Replacements in an antibody Fv against a bacterial Pleckstrin homology domain-containing protein

The target is a bacterial Pleckstrin homology domain-containing protein: MIDFQNKSFLKMKQDSSFSKKVHELIAQGEEILDSYKSMRDGVVFTTMRIIVINVQGLTGKKVDYTSIPYKRINVYSIETAGTFDMDAELDIFISGIGKLRFEFRGRSDIREISRYISQAII

The starting Fv, numbered sequentially along each chain, is: VH: QVQLVQSGAEVKKPGSSVKVSCKASGGSDNNRGISWVRQAPGQGLEWMGGINPISGIANYAQKFQGRVTITADESTSTAYMELSSLRSEDTAVYYCARVLSFPISAFDIWGQGTMVTVSS VL: DIQMTQSPSTLSASVGDRVTITCRASRDISKWLAWYQQKPGKAPKLLIYLATRLQSGVPSRFSGSGSGTEFTLTISSLQPDDFATYYCQQGYDFIGLTFGGGTKVEIK

Predicted starting complex, target first:
């Protein structure tokens, strides 16, 4: 289980490698919208939730899949270096649990990510 | 299979109001919202507004702001659209439609339509 | 409001033809585009969502492509059941959804 207090997921780039594995975990009627990967970890955005993929241990044989329903996000923030088609940081806060930070690199679609979350909050 | 059944056709005078109902039946998914789309005779489709199923907030197209009220009754699985201060230009078929999956704002299930005729 | 411009407004075609309908958005709407088919006296029917994903029960001769501002619906081999009016719709502005003006596909 990932640590929600101060966990950061750095250098995320758009990548579909986790999409296939996450497809086995999603509910009927749930669709995958976007997928991102760093060296070990991933984040997948679906129509219902954020799925955080954390590869554990020296061997990488243990993989943690943590589901964060959009409706459980209390606050989020986005920080960019100037434009929304560049590097960006996303913080999400879940009351009573903690917060996570994601750093997106390259041609990340942070406007899309913001849109997934804001539709559920507003 | 989910089905949306709308109330029957109505003939109204200018200046009056109309309230159209849309009842969902045949199982449901609580993550889905109802929107209202109209189509004047020989014309295209026009979104009027809808309810966000997560927040419960109704949003209205700018053109209809102030004249349309969209509500839902969860106990009866029925949504309502009320359009006030009717004009002849409001003569149209009014559809209710259900979003495919939040946050996808595409409509996979449509009611049969309700013809509203506004005439003097 | 995001304006959706369809072309052509009317298209005459024969059974077996490859039909292409285009939809242009007045601003970048990413992948948030849907296509509908409507026959006279009937409610619209969803064909494509998220620009490229085929709705369940829709024949595979229908396909969607594009992102950003330019989108295309293609019917690879037109069938008699496909004579209808087609609409695109943006879902990017979730509080201001808009439809294209429609494309009527007629028998030649």
């Amino acid at each position: 289980m990932i640590d929600f207090q101060n966990k950061s997921f750095l250098k995320m780039k758009q990548d579909s490698s986790f999409s296939k594995k996450v497809h086995e975990l999603i509910a009927q009627g749930e669709e995958i919208l976007d997928s991102y990967k760093s060296m070990r970890d991933g984040v997948v955005f679906t129509t219902m939730r954020i799925i955080v993929i954390n590869v554990q241990g020296l061997t990488g044989k243990k993989v943690d899949y943590t589901s964060i329903p959009y409706k459980r996000i209390n606050v989020y923030s986005i920080e960019t270096a100037g434009t929304f088609d560049m590097d960006a940081e996303l913080d999400i806060f879940i009351s009573g649990i903690g917060k996570l930070r994601f750093e997106f690199r390259g041609r990340s679609d942070i406007r899309e990510i913001s849109r997934y979350i804001s539709q559920a909050i507003i | 299979q989910v089905q949306l059944v709308q109330s029957g056709a109505e003939v109204k005078k200018p200046g009056s109001s109309v309230k159209v109902s849309c009842k969902a039946s045949g199982g449901s998914d609580n993550n889905r919202g109802i929107s209202w789309v109209r189509q004047a005779p020989g014309q295209g489709l026009e979104w009027m507004g809808g309810i966000n199923p997560i927040s419960g907030i109704a949003n209205y197209a700018q053109k209809f702001q102030g004249r349309v009220t969209i509500t839902a009754d969860e106990s009866t699985s029925t949504a309502y659209m009320e359009l006030s201060s009717l004009r002849s230009e409001d003569t149209a078929v009014y559809y209710c439609a259900r979003v495919l999956s939040f946050p996808i704002s595409a409509f996979d299930i449509w009611g049969q339509g309700t013809m509203v005729t506004v005439s003097s | 409001d995001i304006q959706m411009t369809q072309s052509p407004s009317t298209l005459s075609a024969s059974v077996g033809d490859r039909v292409t309908i285009t939809c242009r958005a007045s601003r970048d709407i990413s992948k948030w585009l849907a296509w509908y088919q409507q026959k006279p006296g009937k409610a619209p029917k969803l064909l494509i969502y998220l620009a490229t994903r085929l709705q369940s029960g829709v024949p595979s001769r229908f396909s969607g492509s594009g992102s950003g501002t330019e989108f295309t619906l293609t019917i690879s081999s037109l069938q008699p059941d496909d004579f209808a009016t087609y609409y695109c719709q943006q879902g990017y502005d979730f509080i201001g959804l808009t439809f294209g003006g429609g494309t009527k596909v007629e028998i030649k």

All structures and binding effects described here are computed rather than measured, and would need to be confirmed by experiment.

(1) Light W32→Q replaces a CDR-L1 tryptophan that lies against target L33, E112, R115 and Y116 and hydrogen-bonds to E112. Predicted binding deteriorates versus the starting design, which remains the running best. The mutant cannot be placed on the target with confidence. Glutamine can donate a hydrogen bond, so the likely deficit is the broad indole surface.

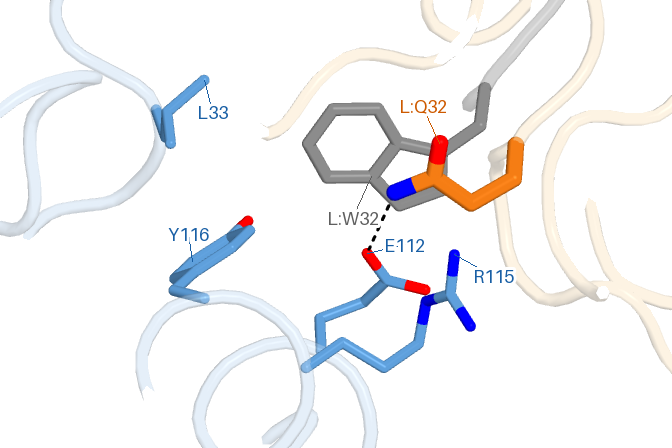
Light W32→Q, with the old side chain in gray, the new one in orange, and target L33, E112, R115 and Y116 in blue. The close-ups each come from a single predicted structure, whose polar contacts are dashed; only those that persist from model to model count as bonds in the text.

(2) Light K31→G removes a CDR-L1 lysine that forms a salt bridge with target D34 and hydrogen bonds with target Y116 and the L33 backbone. The replacement is predicted to harm binding and is dropped. No reliable complex emerges, plausibly because glycine has neither the charge nor the reach to engage these polar groups.

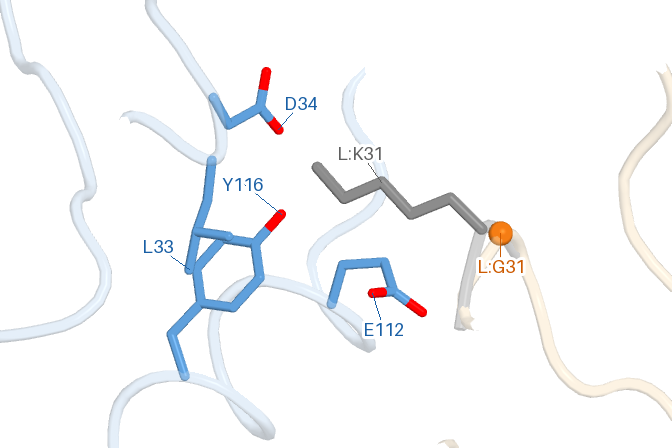
Light K31→G beside target L33, D34, E112 and Y116.

(3) Heavy I54→V/I57→F/F102→N alters CDR-H2 and CDR-H3. Heavy I54 rests on target A120, heavy I57 grazes target I122, and heavy F102 covers target Q119 and A120. The set is expected to leave the strength of the complex about unchanged and is not kept. None of the new residues makes a steady contact. Heavy S55 loses its hydrogen bond to the target I122 backbone, while heavy I104 gains packing on target L33. The replaced side chains appear to contribute little, although opposing effects could cancel.

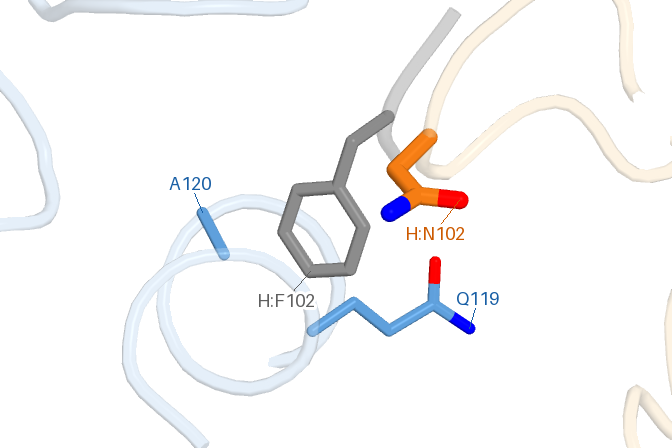
Heavy F102→N beside target Q119 and A120.

(4) Light K31→R exchanges the lysine that engages target L33, D34 and Y116. In the model, this mutant looks like a better binder than the running best and takes its place. Arginine keeps those interactions and adds a salt bridge with target E112. Its broad guanidinium group probably suits a site between two carboxylates.

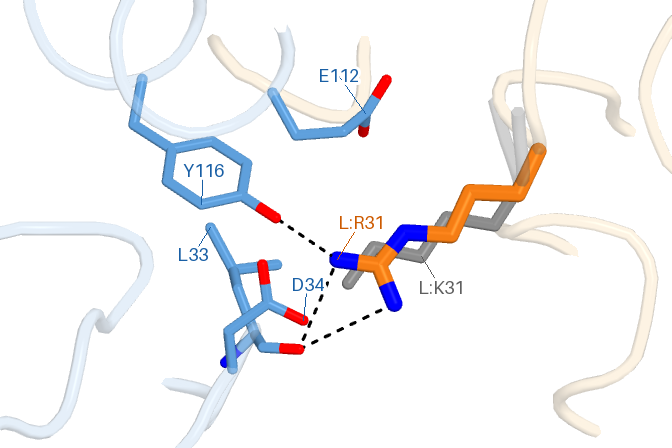
Light K31→R with target L33, D34, E112 and Y116.

(5) Heavy P103→L replaces a CDR-H3 proline that sits against target T47 and Q119. Predicted binding improves over the running best, and the replacement is carried forward. Leucine packs against target R115, Y116 and Q119, and its backbone hydrogen-bonds to R115. Packing on target R115 also shifts from light Y92 to light F94, and heavy F102 eases away from target Q119. The longer nonpolar side chain likely fits the face of the target helix better.

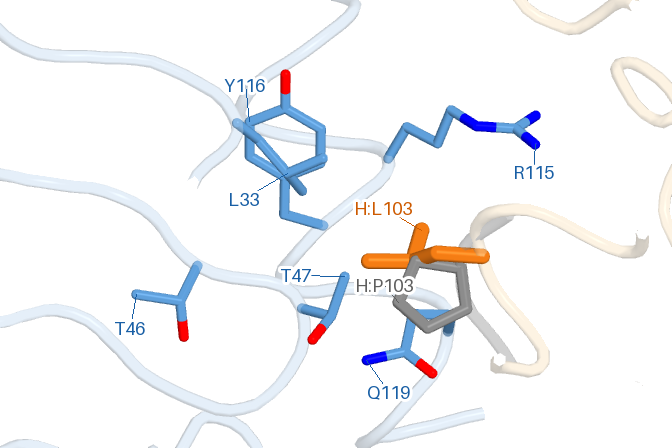
Heavy P103→L among target L33, T46, T47, R115, Y116 and Q119.

(6) Heavy I104→L is combined with light S30→F/F94→N. Heavy I104 contacts target E31 and T47, light S30 brushes target E112, and light F94 in CDR-L3 lies on target R115 and Q119. The combination is predicted to be very harmful to binding and is discarded. Without a dependable pose, lost aromatic packing, altered branching and added bulk all remain possible causes.

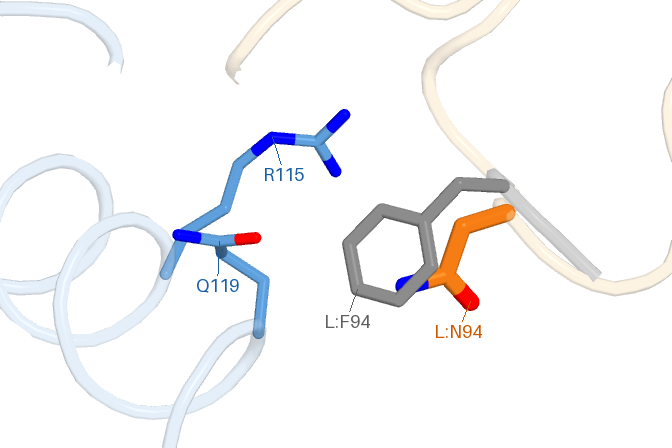
Light F94→N, superimposed on the earlier design's pose, with target R115 and Q119.

(7) Light W32→Q is now made in the running best, where the tryptophan contacts target E112, R115 and Y116 and hydrogen-bonds to E112. It is expected to weaken the complex greatly and is not kept. Again the model finds no confident placement, suggesting that light R31 and heavy L103 cannot compensate for the missing ring.

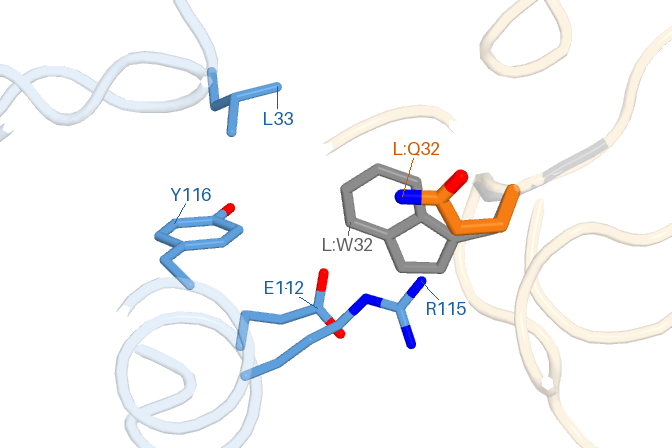
Light W32→Q, laid onto the earlier design's pose, with target L33, E112, R115 and Y116.

(8) Heavy S101→V/I104→V accompanies light G91→A. Both heavy residues touch target T47, heavy I104 also meets target E31, and the light G91 backbone in CDR-L3 hydrogen-bonds to target R115. The modelled mutant looks like a far worse binder than the running best and is dropped. Heavy V101 contacts target T47 and M48, heavy V104 scarcely reaches T47, and light A91 keeps the backbone bond. Heavy L103 and light F94 lose their contacts with target R115, while heavy N52, I54 and F102 gain contacts elsewhere. Shortening heavy I104 may matter, but no replacement is isolated.

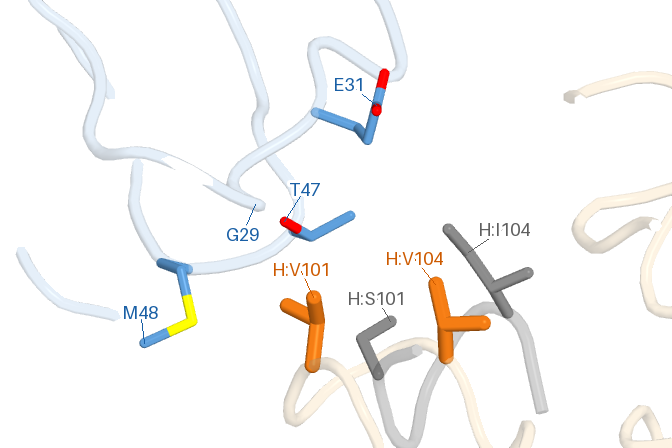
Heavy S101→V/I104→V with target G29, E31, T47 and M48.

(9) Heavy S101→G removes the small CDR-H3 side chain resting on target T47. Computed binding deteriorates sharply, so the running best stands. Glycine makes no steady contact and heavy L103 disengages from target R115, although heavy F102 and light W32 gain some packing. A more flexible loop may be costlier to hold in its bound shape.

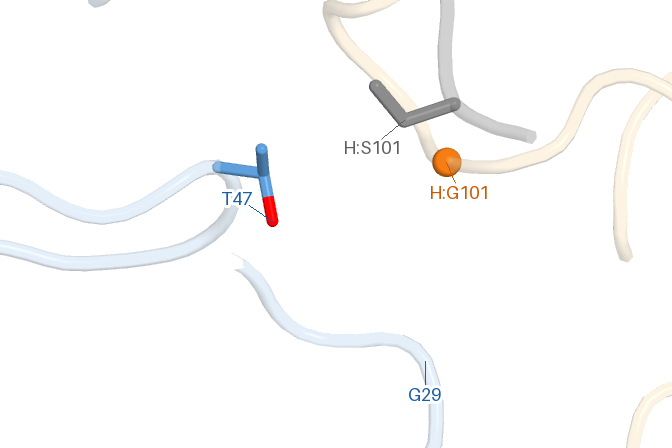
Heavy S101→G near target G29 and T47.

(10) Light G91→K adds a long, positive side chain where the backbone hydrogen-bonds to target R115. The predicted effect on binding is harmful, and glycine is retained. The backbone bond survives, but the lysine side chain finds no target partner. Heavy L103 and light F94 lose contact with target R115, while heavy F102 regains target Q119. The same shifts accompany alanine in mutant 8, hinting that a side chain here disturbs neighbouring residues.

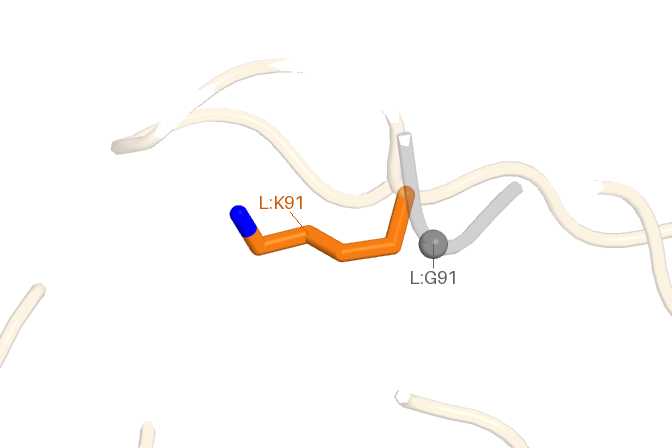
Light G91→K, with no target residue close enough to be drawn.

(11) Light R31→Y replaces the arginine that pairs with target D34 and hydrogen-bonds to target Y116 and the L33 backbone. It is expected to weaken the complex severely and is discarded. No trustworthy pose is obtained. Tyrosine offers bulk and a hydroxyl, but the acidic site probably needs a positive charge.

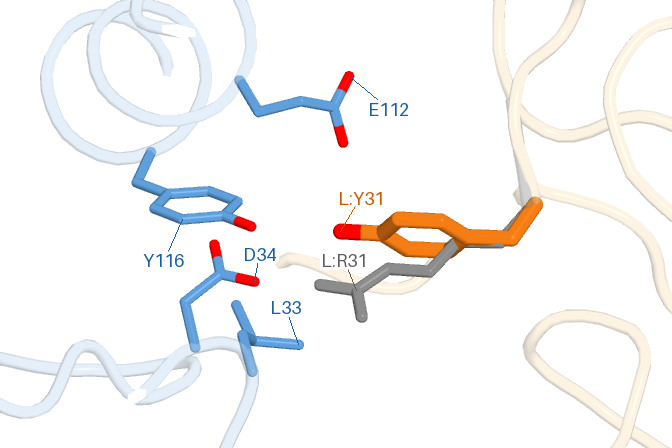
Light R31→Y, superimposed on the earlier design's pose, with target L33, D34, E112 and Y116.

(12) Heavy N31→S/L103→M is combined with light L50→K. Heavy N31 in CDR-H1 touches target M48, heavy L103 engages target R115, Y116 and Q119, and light L50 in CDR-L2 grazes target L33. By prediction, the mutant looks like a far worse binder than the running best, and it is dropped. Its placement is uncertain, so contacts cannot explain the result or assign it to one replacement.

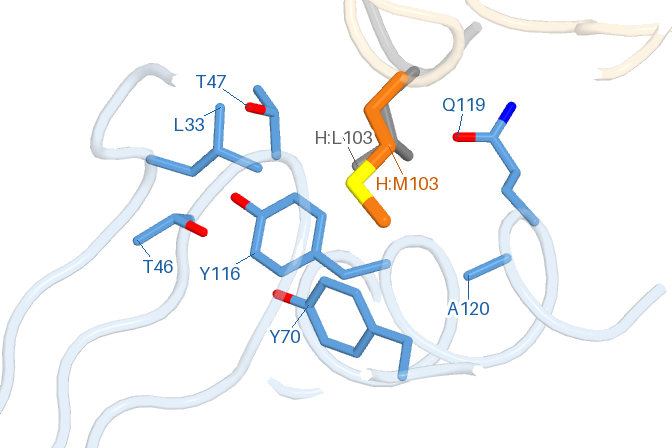
Heavy L103→M among target L33, T46, T47, Y70, Y116, Q119 and A120.

(13) Light R31→N puts a short amide in place of the arginine that engages target L33, D34 and Y116. Predicted binding falls far below that of the running best, which is retained. The complex cannot be modelled reliably. Together with glycine and tyrosine, asparagine suggests that this position needs a long, positively charged side chain.

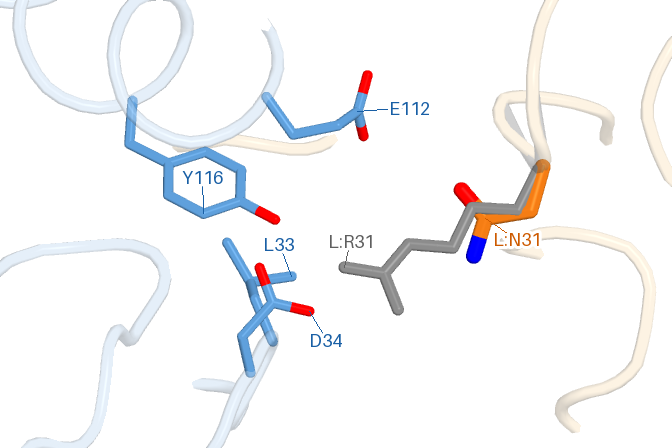
Light R31→N, laid onto the earlier design's pose, with target L33, D34, E112 and Y116.

(14) Heavy F102→L accompanies light S30→A/Y92→I. Heavy F102 and light S30 only skim target Q119 and E112, respectively, and the light Y92 backbone hydrogen-bonds to target R115. The set is computed to be very harmful to binding and is not kept. No confident arrangement results, and the sparse original contacts do not explain so large a loss. A β-branched isoleucine might distort CDR-L3, but it is not tested alone.

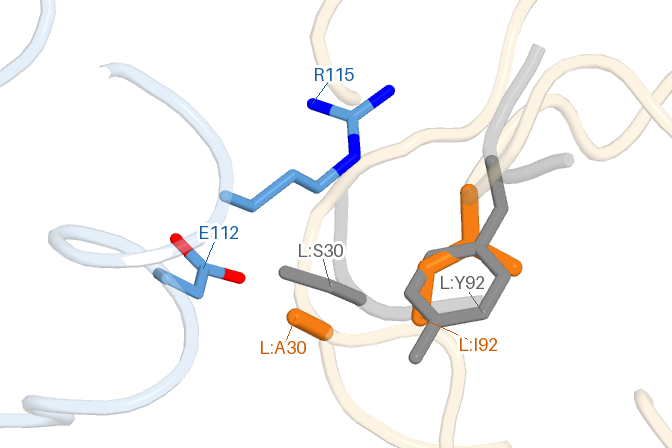
Light S30→A/Y92→I with target E112 and R115.

(15) Heavy S101→A is combined with light S30→R/Y92→F. Heavy S101 rests on target T47, light S30 just reaches target E112, and the light Y92 backbone bonds to target R115. The set is expected to strengthen the complex and becomes the running best. Light R30 packs against target R111 and E112 and forms a salt bridge with E112, despite the like charge of R111. Light F92 keeps the backbone bond, heavy L100 and A101 meet target E31, and heavy F102 covers target Q119 and A120. The salt bridge and added packing may both help, but their shares are unknown. Heavy L103 loses its contacts with target R115 here too, so that loss alone is unlikely to explain mutants 8 to 10.

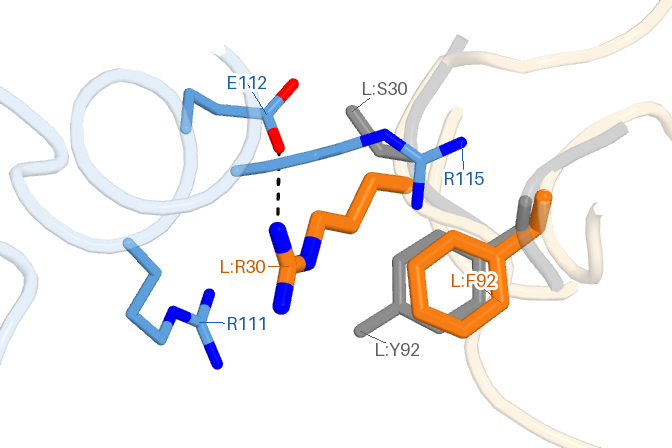
Light S30→R/Y92→F with target R111, E112 and R115.

(16) Light R53→Y replaces a CDR-L2 arginine that forms a salt bridge with target E31 and hydrogen-bonds to the target backbone at I32 and L33. The modelled mutant looks like a much worse binder than the running best and is dropped. Tyrosine holds no steady contact, and heavy L100 and A101 leave target E31, although heavy I54 gains target A120. The arginine probably anchors this stretch through a charge and hydrogen-bond pattern that tyrosine cannot reproduce.

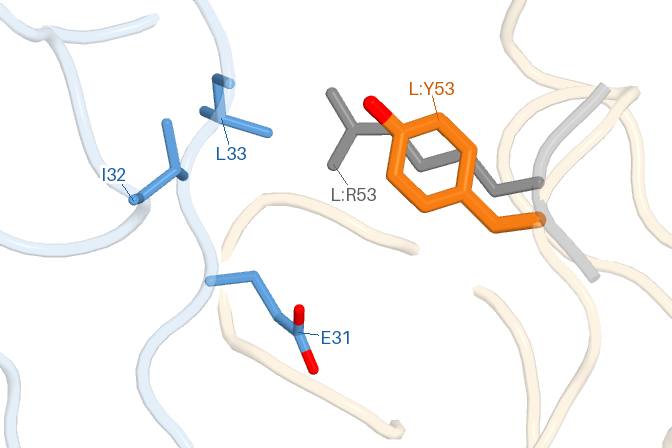
Light R53→Y beside target E31, I32 and L33.

(17) Heavy I104→E introduces an acid where isoleucine lies against target E31, L33 and T47. Predicted binding deteriorates greatly, and the running best stands. Glutamate contacts only target T47. Heavy L100 and A101 lose target E31 and heavy F102 loses target Q119, while heavy I54 and L103 gain packing on target A120 and Y70, respectively. Lost hydrophobic contact and repulsion from target E31 are the likely causes.

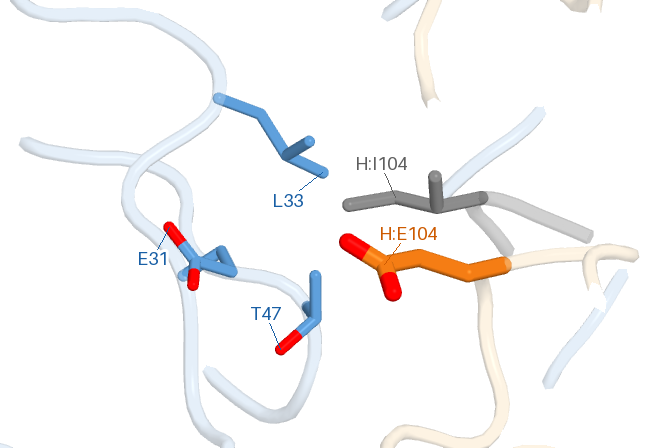
Heavy I104→E with target E31, L33 and T47.

The best design overall is mutant 15, which carries heavy S101→A/P103→L and light S30→R/K31→R/Y92→F. It is predicted to bind far better than the starting Fv, with moderate confidence in the modelled interface.

Its sequence is: VH: QVQLVQSGAEVKKPGSSVKVSCKASGGSDNNRGISWVRQAPGQGLEWMGGINPISGIANYAQKFQGRVTITADESTSTAYMELSSLRSEDTAVYYCARVLAFLISAFDIWGQGTMVTVSS VL: DIQMTQSPSTLSASVGDRVTITCRASRDIRRWLAWYQQKPGKAPKLLIYLATRLQSGVPSRFSGSGSGTEFTLTISSLQPDDFATYYCQQGFDFIGLTFGGGTKVEIK

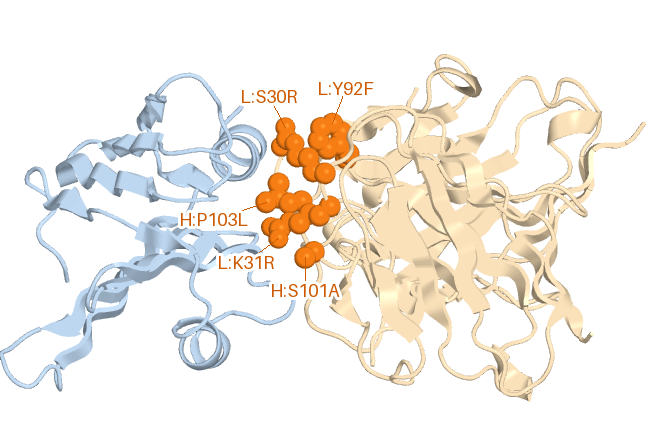
The whole final complex, with the target in pale blue, the binder in pale orange and the side chains that differ from the start as orange spheres.

The predictions favor long, positive side chains facing the target's acidic residues: light R31 at target D34 and E112, and light R53 at target E31, which light Y49 also contacts. Light R30 may add to this, although it is tested only in combination. They also favor broad nonpolar contact, with light W32 and heavy L103 on the target helix spanning E112 to Q119, and heavy I104 against target E31, L33 and T47. Light positions 91 and 92 hold target R115 through their backbones, with glycine preferred at 91 and an aromatic residue apparently suitable at 92. Heavy position 101 accommodates a small side chain, serine or alanine.

The predictions disfavor neutral residues at light 31 or 53, loss of the ring at light 32, lysine at light 91, glycine at heavy 101 and an acid at heavy 104.